User: What surface does this antibody Fv cover on its target, a (p)ppGpp synthase/HD superfamily hydrolase from Hyphomicrobiales?

Target: MTYEAQLKKAIDIATKAHEGQSSKTGGPFIDHVRRVAEHVTGEDETLVAWLHDVVEKGPGWTFERLREEGFSQRVIDAVDAMSKRDGEDYFDFVRRSIESPLARPVKRADLTDNLAQMRQMGGDGGKFAEGLRILGETYPA

Starting Fv: VH: EVQLQQSGAELVRPGALVKLSCKASGFTITDYYVHWVKQRPEQGLEWIGWIDPEEGLWIYDPRFRGKASITADTSSNTAYLQLSSLTSEDAAVYYCATKLTEPPTAMDYWGQGTTLTVSA VL: DIQMTQSPSSLFASLGGKVTITCKASQDINKFLAWFQHKPGKGPRLLIHYASTLQPGIPSRFSGSGSGRDYSFSISNLEPEDIATYYCLQHFGGITFGGGTKLEIK

Model: Mostly loops: Glu19 to Pro28, Lys57, Lys84, and the stretch from Met118 to Phe128, which has helical ends. Binder residues are marked HC (heavy chain) or LC (light chain), and unmarked ones are the target's; numbering is sequential along each chain. Every structure and binding effect here, however plausible, is computed rather than measured. The best design so far is called the parent.

User: What is the expected affinity change for HC isoleucine 59 to asparagine, LC phenylalanine 32 to methionine and LC glycine 94 to tryptophan?

Model: A predicted decrease. In the parent, HC Ile59 rests against Met118 and Met121, LC Phe32 covers the Gly20 to Pro28 loop, and LC Gly94 grazes Thr25 and Met121. Asparagine may suit methionines poorly, but this design has no reliable pose to check.

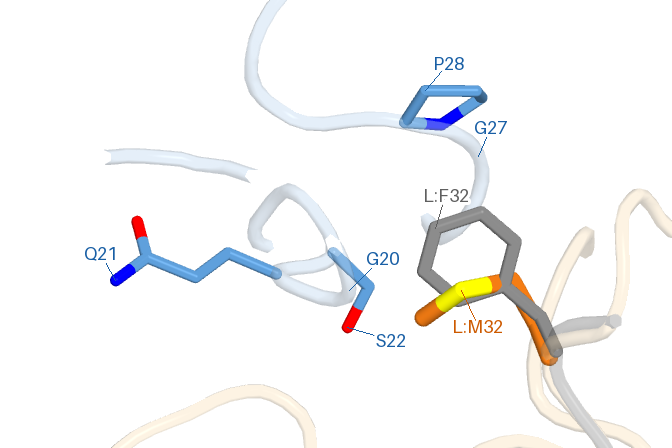
LC phenylalanine 32 to methionine on the parent's pose near Gln21, Ser22 and Pro28, with the old side chain gray, the new orange and the target blue. Dashes in these pictures mark polar contacts in a single prediction; a bond that most other predictions lack is treated as absent in the text.

User: Does HC isoleucine 59 to methionine, with LC glycine 93 to aspartate, improve or worsen binding?

Model: It worsens predicted binding. Methionine stays hydrophobic but loses isoleucine's branching, while aspartate adds charge where LC Gly93 skims Thr25. The placement is uncertain, so either could be responsible.

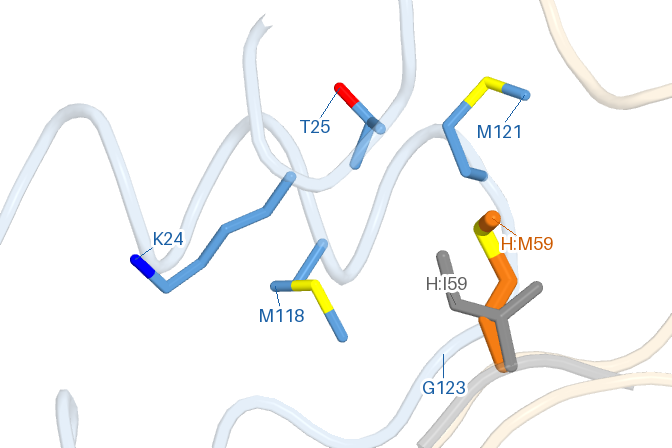
HC isoleucine 59 to methionine near Met118 and Met121.

User: Do HC isoleucine 59 to serine, LC phenylalanine 32 to tryptophan and LC glycine 93 to alanine make a weaker or stronger partner?

Model: Weaker, the prediction suggests, again without a trustworthy pose. Serine offers the methionines little nonpolar surface, and the larger LC residues might crowd the Gly20 to Pro28 loop. The starting design remains the parent.

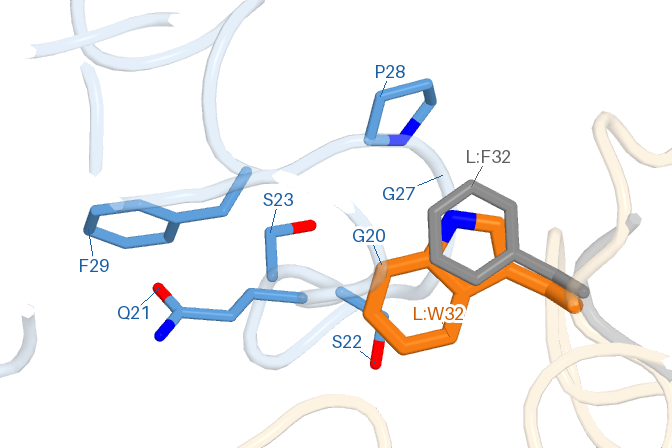
LC phenylalanine 32 to tryptophan on the parent's pose near Gln21, Ser22 and Pro28.

User: Is a design with HC glutamate 54 to tyrosine, HC glutamate 102 to lysine and LC phenylalanine 32 to methionine worse at binding than the parent?

Model: No, it is predicted to be far better, and becomes the parent. HC Tyr54, in CDR-H2, trades a Lys84 salt bridge for packing against Lys84, Asp89 and Tyr90 and a hydrogen bond to the Glu88 backbone. HC Lys102 gives up the Lys57 salt bridge, and LC Met32 keeps most of the ring's contacts. HC Glu55 gains a salt bridge to Lys24, though HC Trp58 loses its backbone bond to Asp124. The tyrosine's broad contact is a plausible cause, but no swap is isolated.

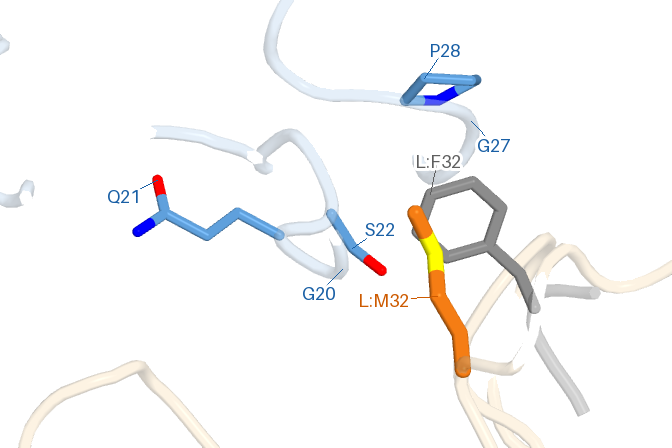
LC phenylalanine 32 to methionine near Gln21, Ser22 and Pro28.

User: With HC proline 103 to tryptophan, LC threonine 53 to lysine and LC histidine 91 to threonine, does the binder hold on any differently?

Model: Yes, its modelled hold weakens. HC position 103, in CDR-H3, goes from brushing Gln21 to lying against Pro59. LC Lys53 adds a salt bridge to Glu19, and LC Thr91 preserves the hydrogen bonds to Ser22. These contacts don't explain the loss.

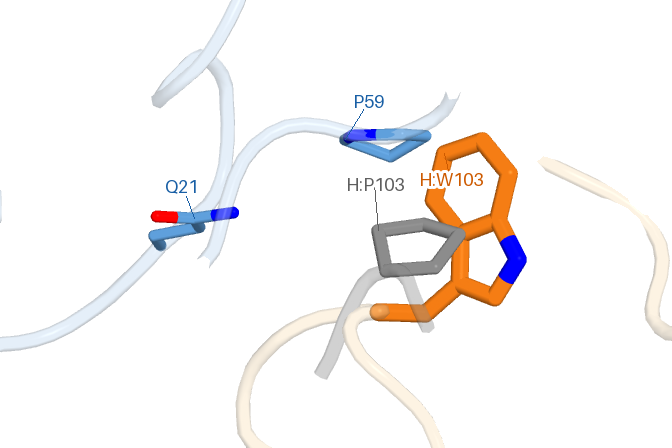
HC proline 103 to tryptophan near Gln21 and Pro59.

User: How should affinity change with HC tryptophan 58 to lysine and LC phenylalanine 92 to asparagine?

Model: An increase is predicted, so both carry forward. HC position 58 leaves Asp124 and only brushes Met118 and Gly123. LC Asn92, in CDR-L3, keeps the backbone bond to Gly27 but loses Pro28, which LC Asn30 now covers. Both rings seem dispensable, though the reason for the gain is unclear.

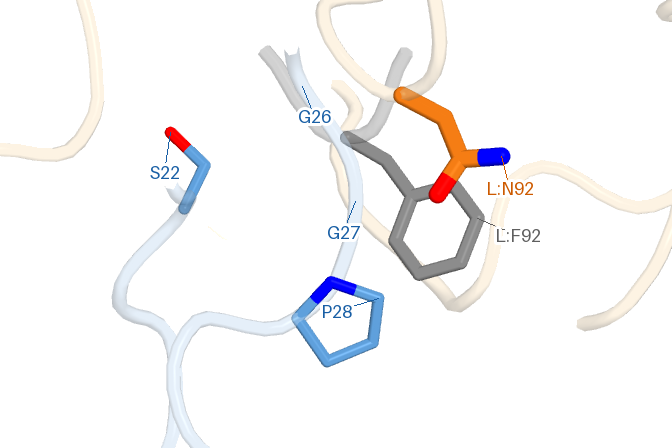
LC phenylalanine 92 to asparagine near Gly27 and Pro28.

User: Does HC leucine 57 to valine, with LC histidine 91 to alanine, help or hurt?

Model: Neither; the prediction looks neutral, and the parent stays. The shorter HC Val57 loses Lys24 but still meets Met118 and Phe128. LC Ala91 exchanges a hydrogen bond to Ser22 for a backbone bond to Gly27. Smaller side chains appear tolerable here.

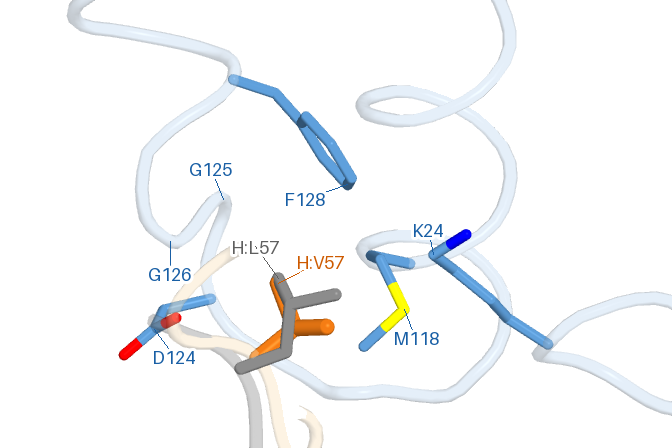
HC leucine 57 to valine near Lys24, Met118 and Phe128.

User: Is the partner weaker or stronger with HC leucine 57 to threonine, HC threonine 105 to phenylalanine and LC glycine 94 to tyrosine?

Model: Stronger, by prediction, and this is the new parent. HC Thr57 drops Lys24, retains Met118 and Phe128, and adds Gly125. HC Phe105 lies against Gln21 and Ser22, where threonine hardly reached. LC Tyr94 turns a glancing contact with Met121 into packing and a hydrogen bond to its backbone. HC Lys58 also bonds to the Asp124 backbone. The rings may fill spare room, but the credit is shared.

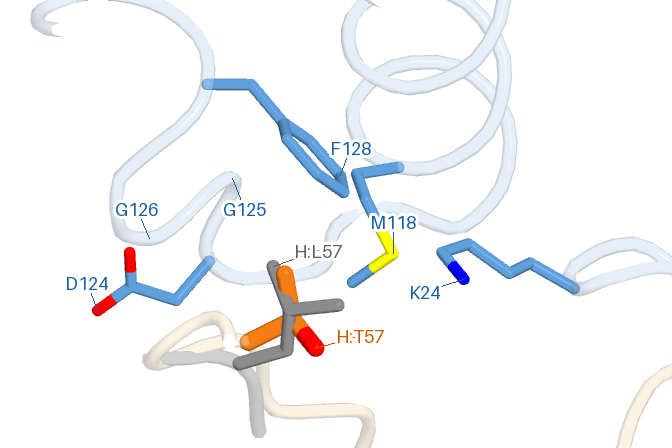
HC leucine 57 to threonine near Met118, Gly125 and Phe128.

User: Is binding worse than the parent's with HC glutamate 55 to phenylalanine, LC methionine 32 to histidine and LC tyrosine 94 to leucine?

Model: Yes, it is predicted to be far worse, with no dependable pose. Phenylalanine cannot form HC Glu55's salt bridge to Lys24, leucine lacks LC Tyr94's hydroxyl, and histidine brings polarity to the contact with Ser22 and Pro28. Any of these could matter.

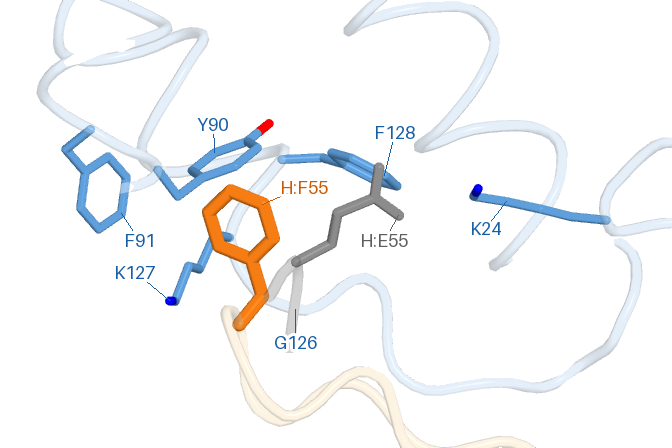
HC glutamate 55 to phenylalanine on the parent's pose near Lys24, Tyr90 and Phe128.

User: Does the hold change with HC proline 103 to tryptophan and LC histidine 91 to threonine?

Model: Yes, the computed hold loosens. HC Pro103 nestles against Gln21 and Ser22 in this parent, whereas tryptophan shifts to Gly20 and Gln21. LC Thr91 still bonds to Ser22. Perhaps proline's rigidity helps shape CDR-H3.

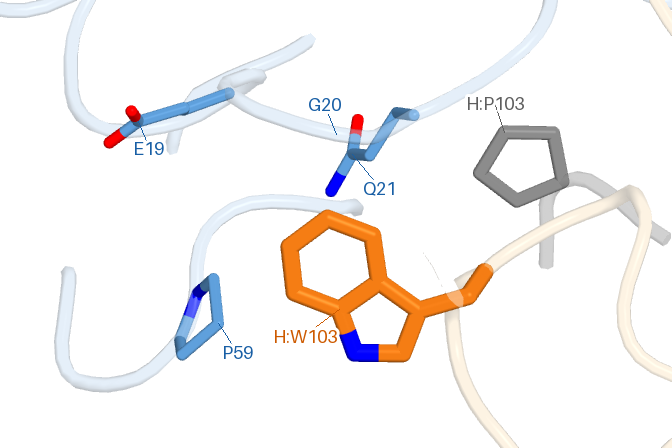
HC proline 103 to tryptophan near Gly20 and Gln21, with the parent laid onto the new pose.

User: What affinity change is expected from HC isoleucine 59 to tryptophan, HC proline 103 to asparagine and LC asparagine 30 to tryptophan?

Model: A large predicted decrease. HC Trp59 reaches Lys24 and Thr25 but abandons Met118, and it bonds to the Met121 backbone while LC Tyr94 loses that bond, suggesting competition. HC Asn103 leaves Gln21 and Ser22, only grazing Pro59. LC Trp30 meets Pro28, as asparagine does.

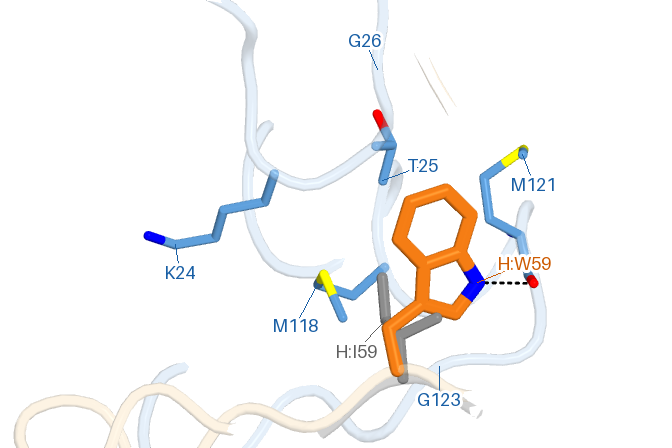
HC isoleucine 59 to tryptophan near Thr25, Met118 and Met121.

User: Do LC threonine 53 to lysine and LC histidine 91 to threonine improve or worsen binding?

Model: Neither, in the prediction, so they are not kept. LC Lys53 gains the Glu19 salt bridge from a position with no steady contact, while LC Thr91 loses the Ser22 hydrogen bond; these may cancel. This points to HC Trp103 as the likelier problem in both earlier designs containing LC Thr91.

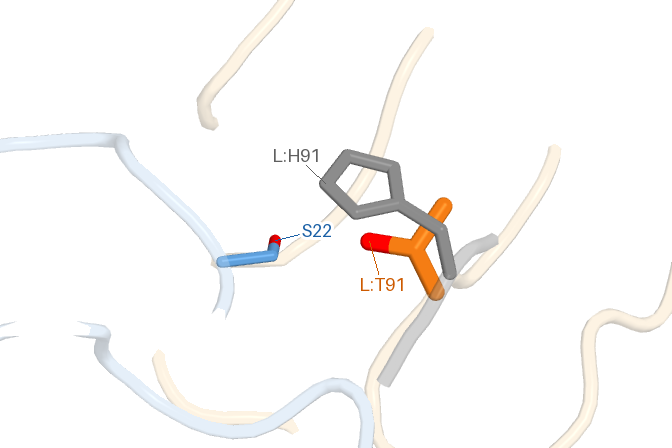
LC histidine 91 to threonine near Ser22.

User: Do HC proline 103 to valine, LC asparagine 30 to tyrosine and LC glycine 93 to serine give a weaker or stronger partner?

Model: Much weaker, the modelling suggests, and its pose is unresolved. The swaps alter contacts with Gln21, Ser22 and Pro28, and add a side chain near Thr25, Gly26 and Met121. Replacing proline and glycine could also reshape both CDR3 loops.

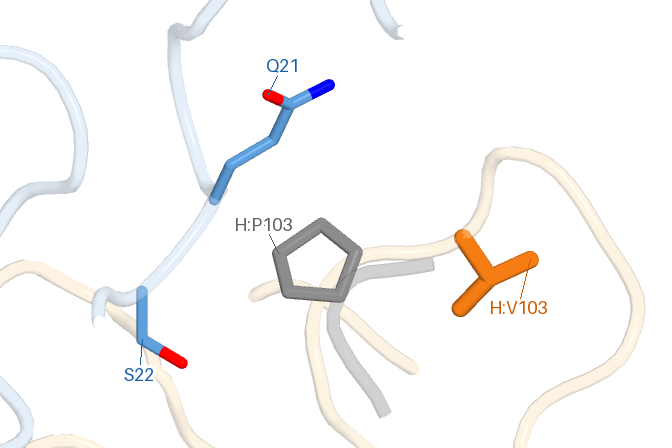
HC proline 103 to valine on the parent's pose near Gln21 and Ser22.

User: Is binding worse with HC tyrosine 54 to asparagine, LC asparagine 92 to arginine and LC glycine 93 to serine?

Model: Yes, far worse by prediction, with no convincing placement. Asparagine is probably too small to span Lys84, Asp89 and Tyr90 as HC Tyr54 does. However, arginine may disturb LC Asn92's bond to the Gly27 backbone, and LC Gly93 changes too.

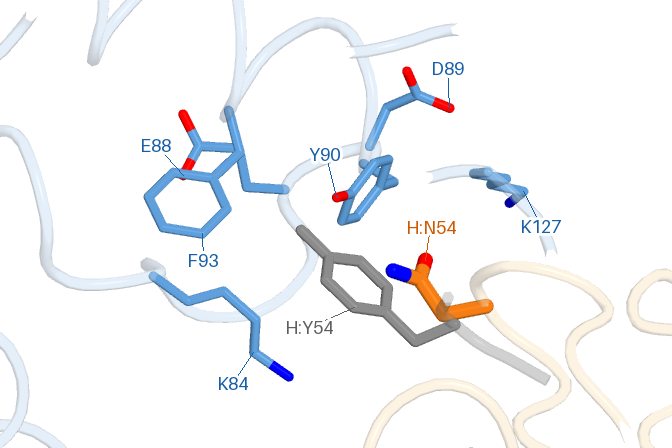
HC tyrosine 54 to asparagine on the parent's pose near Lys84, Asp89 and Tyr90.

User: With HC aspartate 31 to proline and HC tyrosine 54 to phenylalanine, does the binder hold on differently?

Model: Yes, it is predicted to lose much of its hold, and the pose is uncertain. Proline removes HC Asp31's salt bridge to Lys84 and may distort CDR-H1. Phenylalanine keeps the ring but lacks the hydroxyl that presumably bonds to Glu88. The effects cannot be separated.

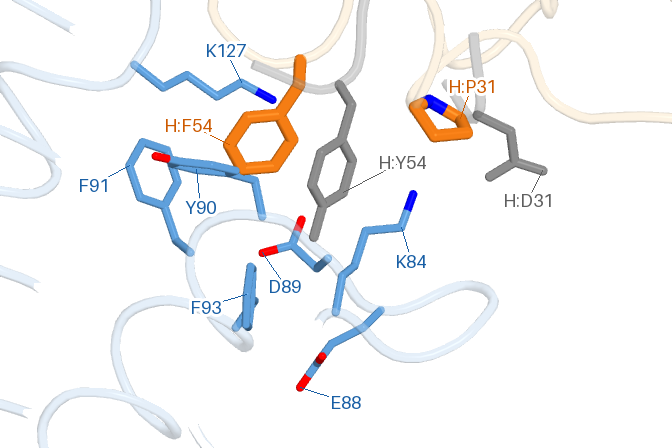
HC aspartate 31 to proline and HC tyrosine 54 to phenylalanine on the parent's pose near Lys84, Glu88 and Tyr90.

User: Which design is best overall?

Model: The one carrying HC Tyr54, HC Thr57, HC Lys58, HC Lys102, HC Phe105, LC Met32, LC Asn92 and LC Tyr94. Its interface is confidently modelled, and its predicted binding is far better than the starting design's.

Final Fv: VH: EVQLQQSGAELVRPGALVKLSCKASGFTITDYYVHWVKQRPEQGLEWIGWIDPYEGTKIYDPRFRGKASITADTSSNTAYLQLSSLTSEDAAVYYCATKLTKPPFAMDYWGQGTTLTVSA VL: DIQMTQSPSSLFASLGGKVTITCKASQDINKMLAWFQHKPGKGPRLLIHYASTLQPGIPSRFSGSGSGRDYSFSISNLEPEDIATYYCLQHNGYITFGGGTKLEIK

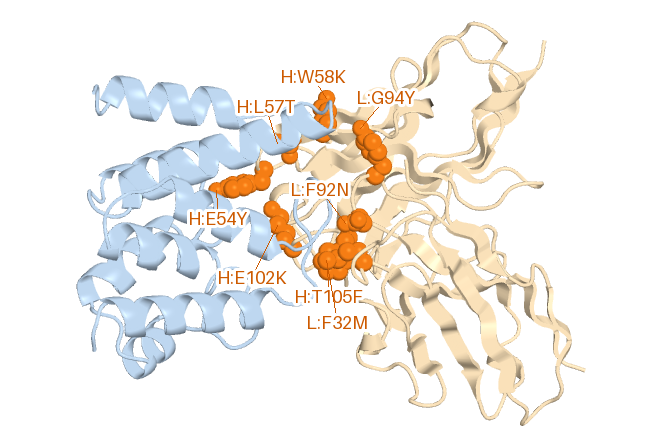
The final complex, target pale blue and binder pale orange, with side chains that differ from the start as orange spheres.

User: What does this target want from a binder?

Model: Around Lys84 to Tyr90, the predictions favor a hydroxyl-bearing ring at HC 54, with acids at HC 31 and HC 55 pairing with Lys84 and Lys24. From Met118 to Phe128, they favor hydrophobic isoleucine at HC 59, a compact residue at HC 57 and tyrosine at LC 94. Against Gln21 to Pro28, they favor proline at HC 103, a ring at HC 105, methionine at LC 32 and a hydrogen-bonding residue at LC 92.

They argue against replacing HC Ile59, HC Pro103 or LC Gly93, since every such design falls behind, though always with other swaps present. Extra bulk or an added salt bridge does not ensure better predicted binding.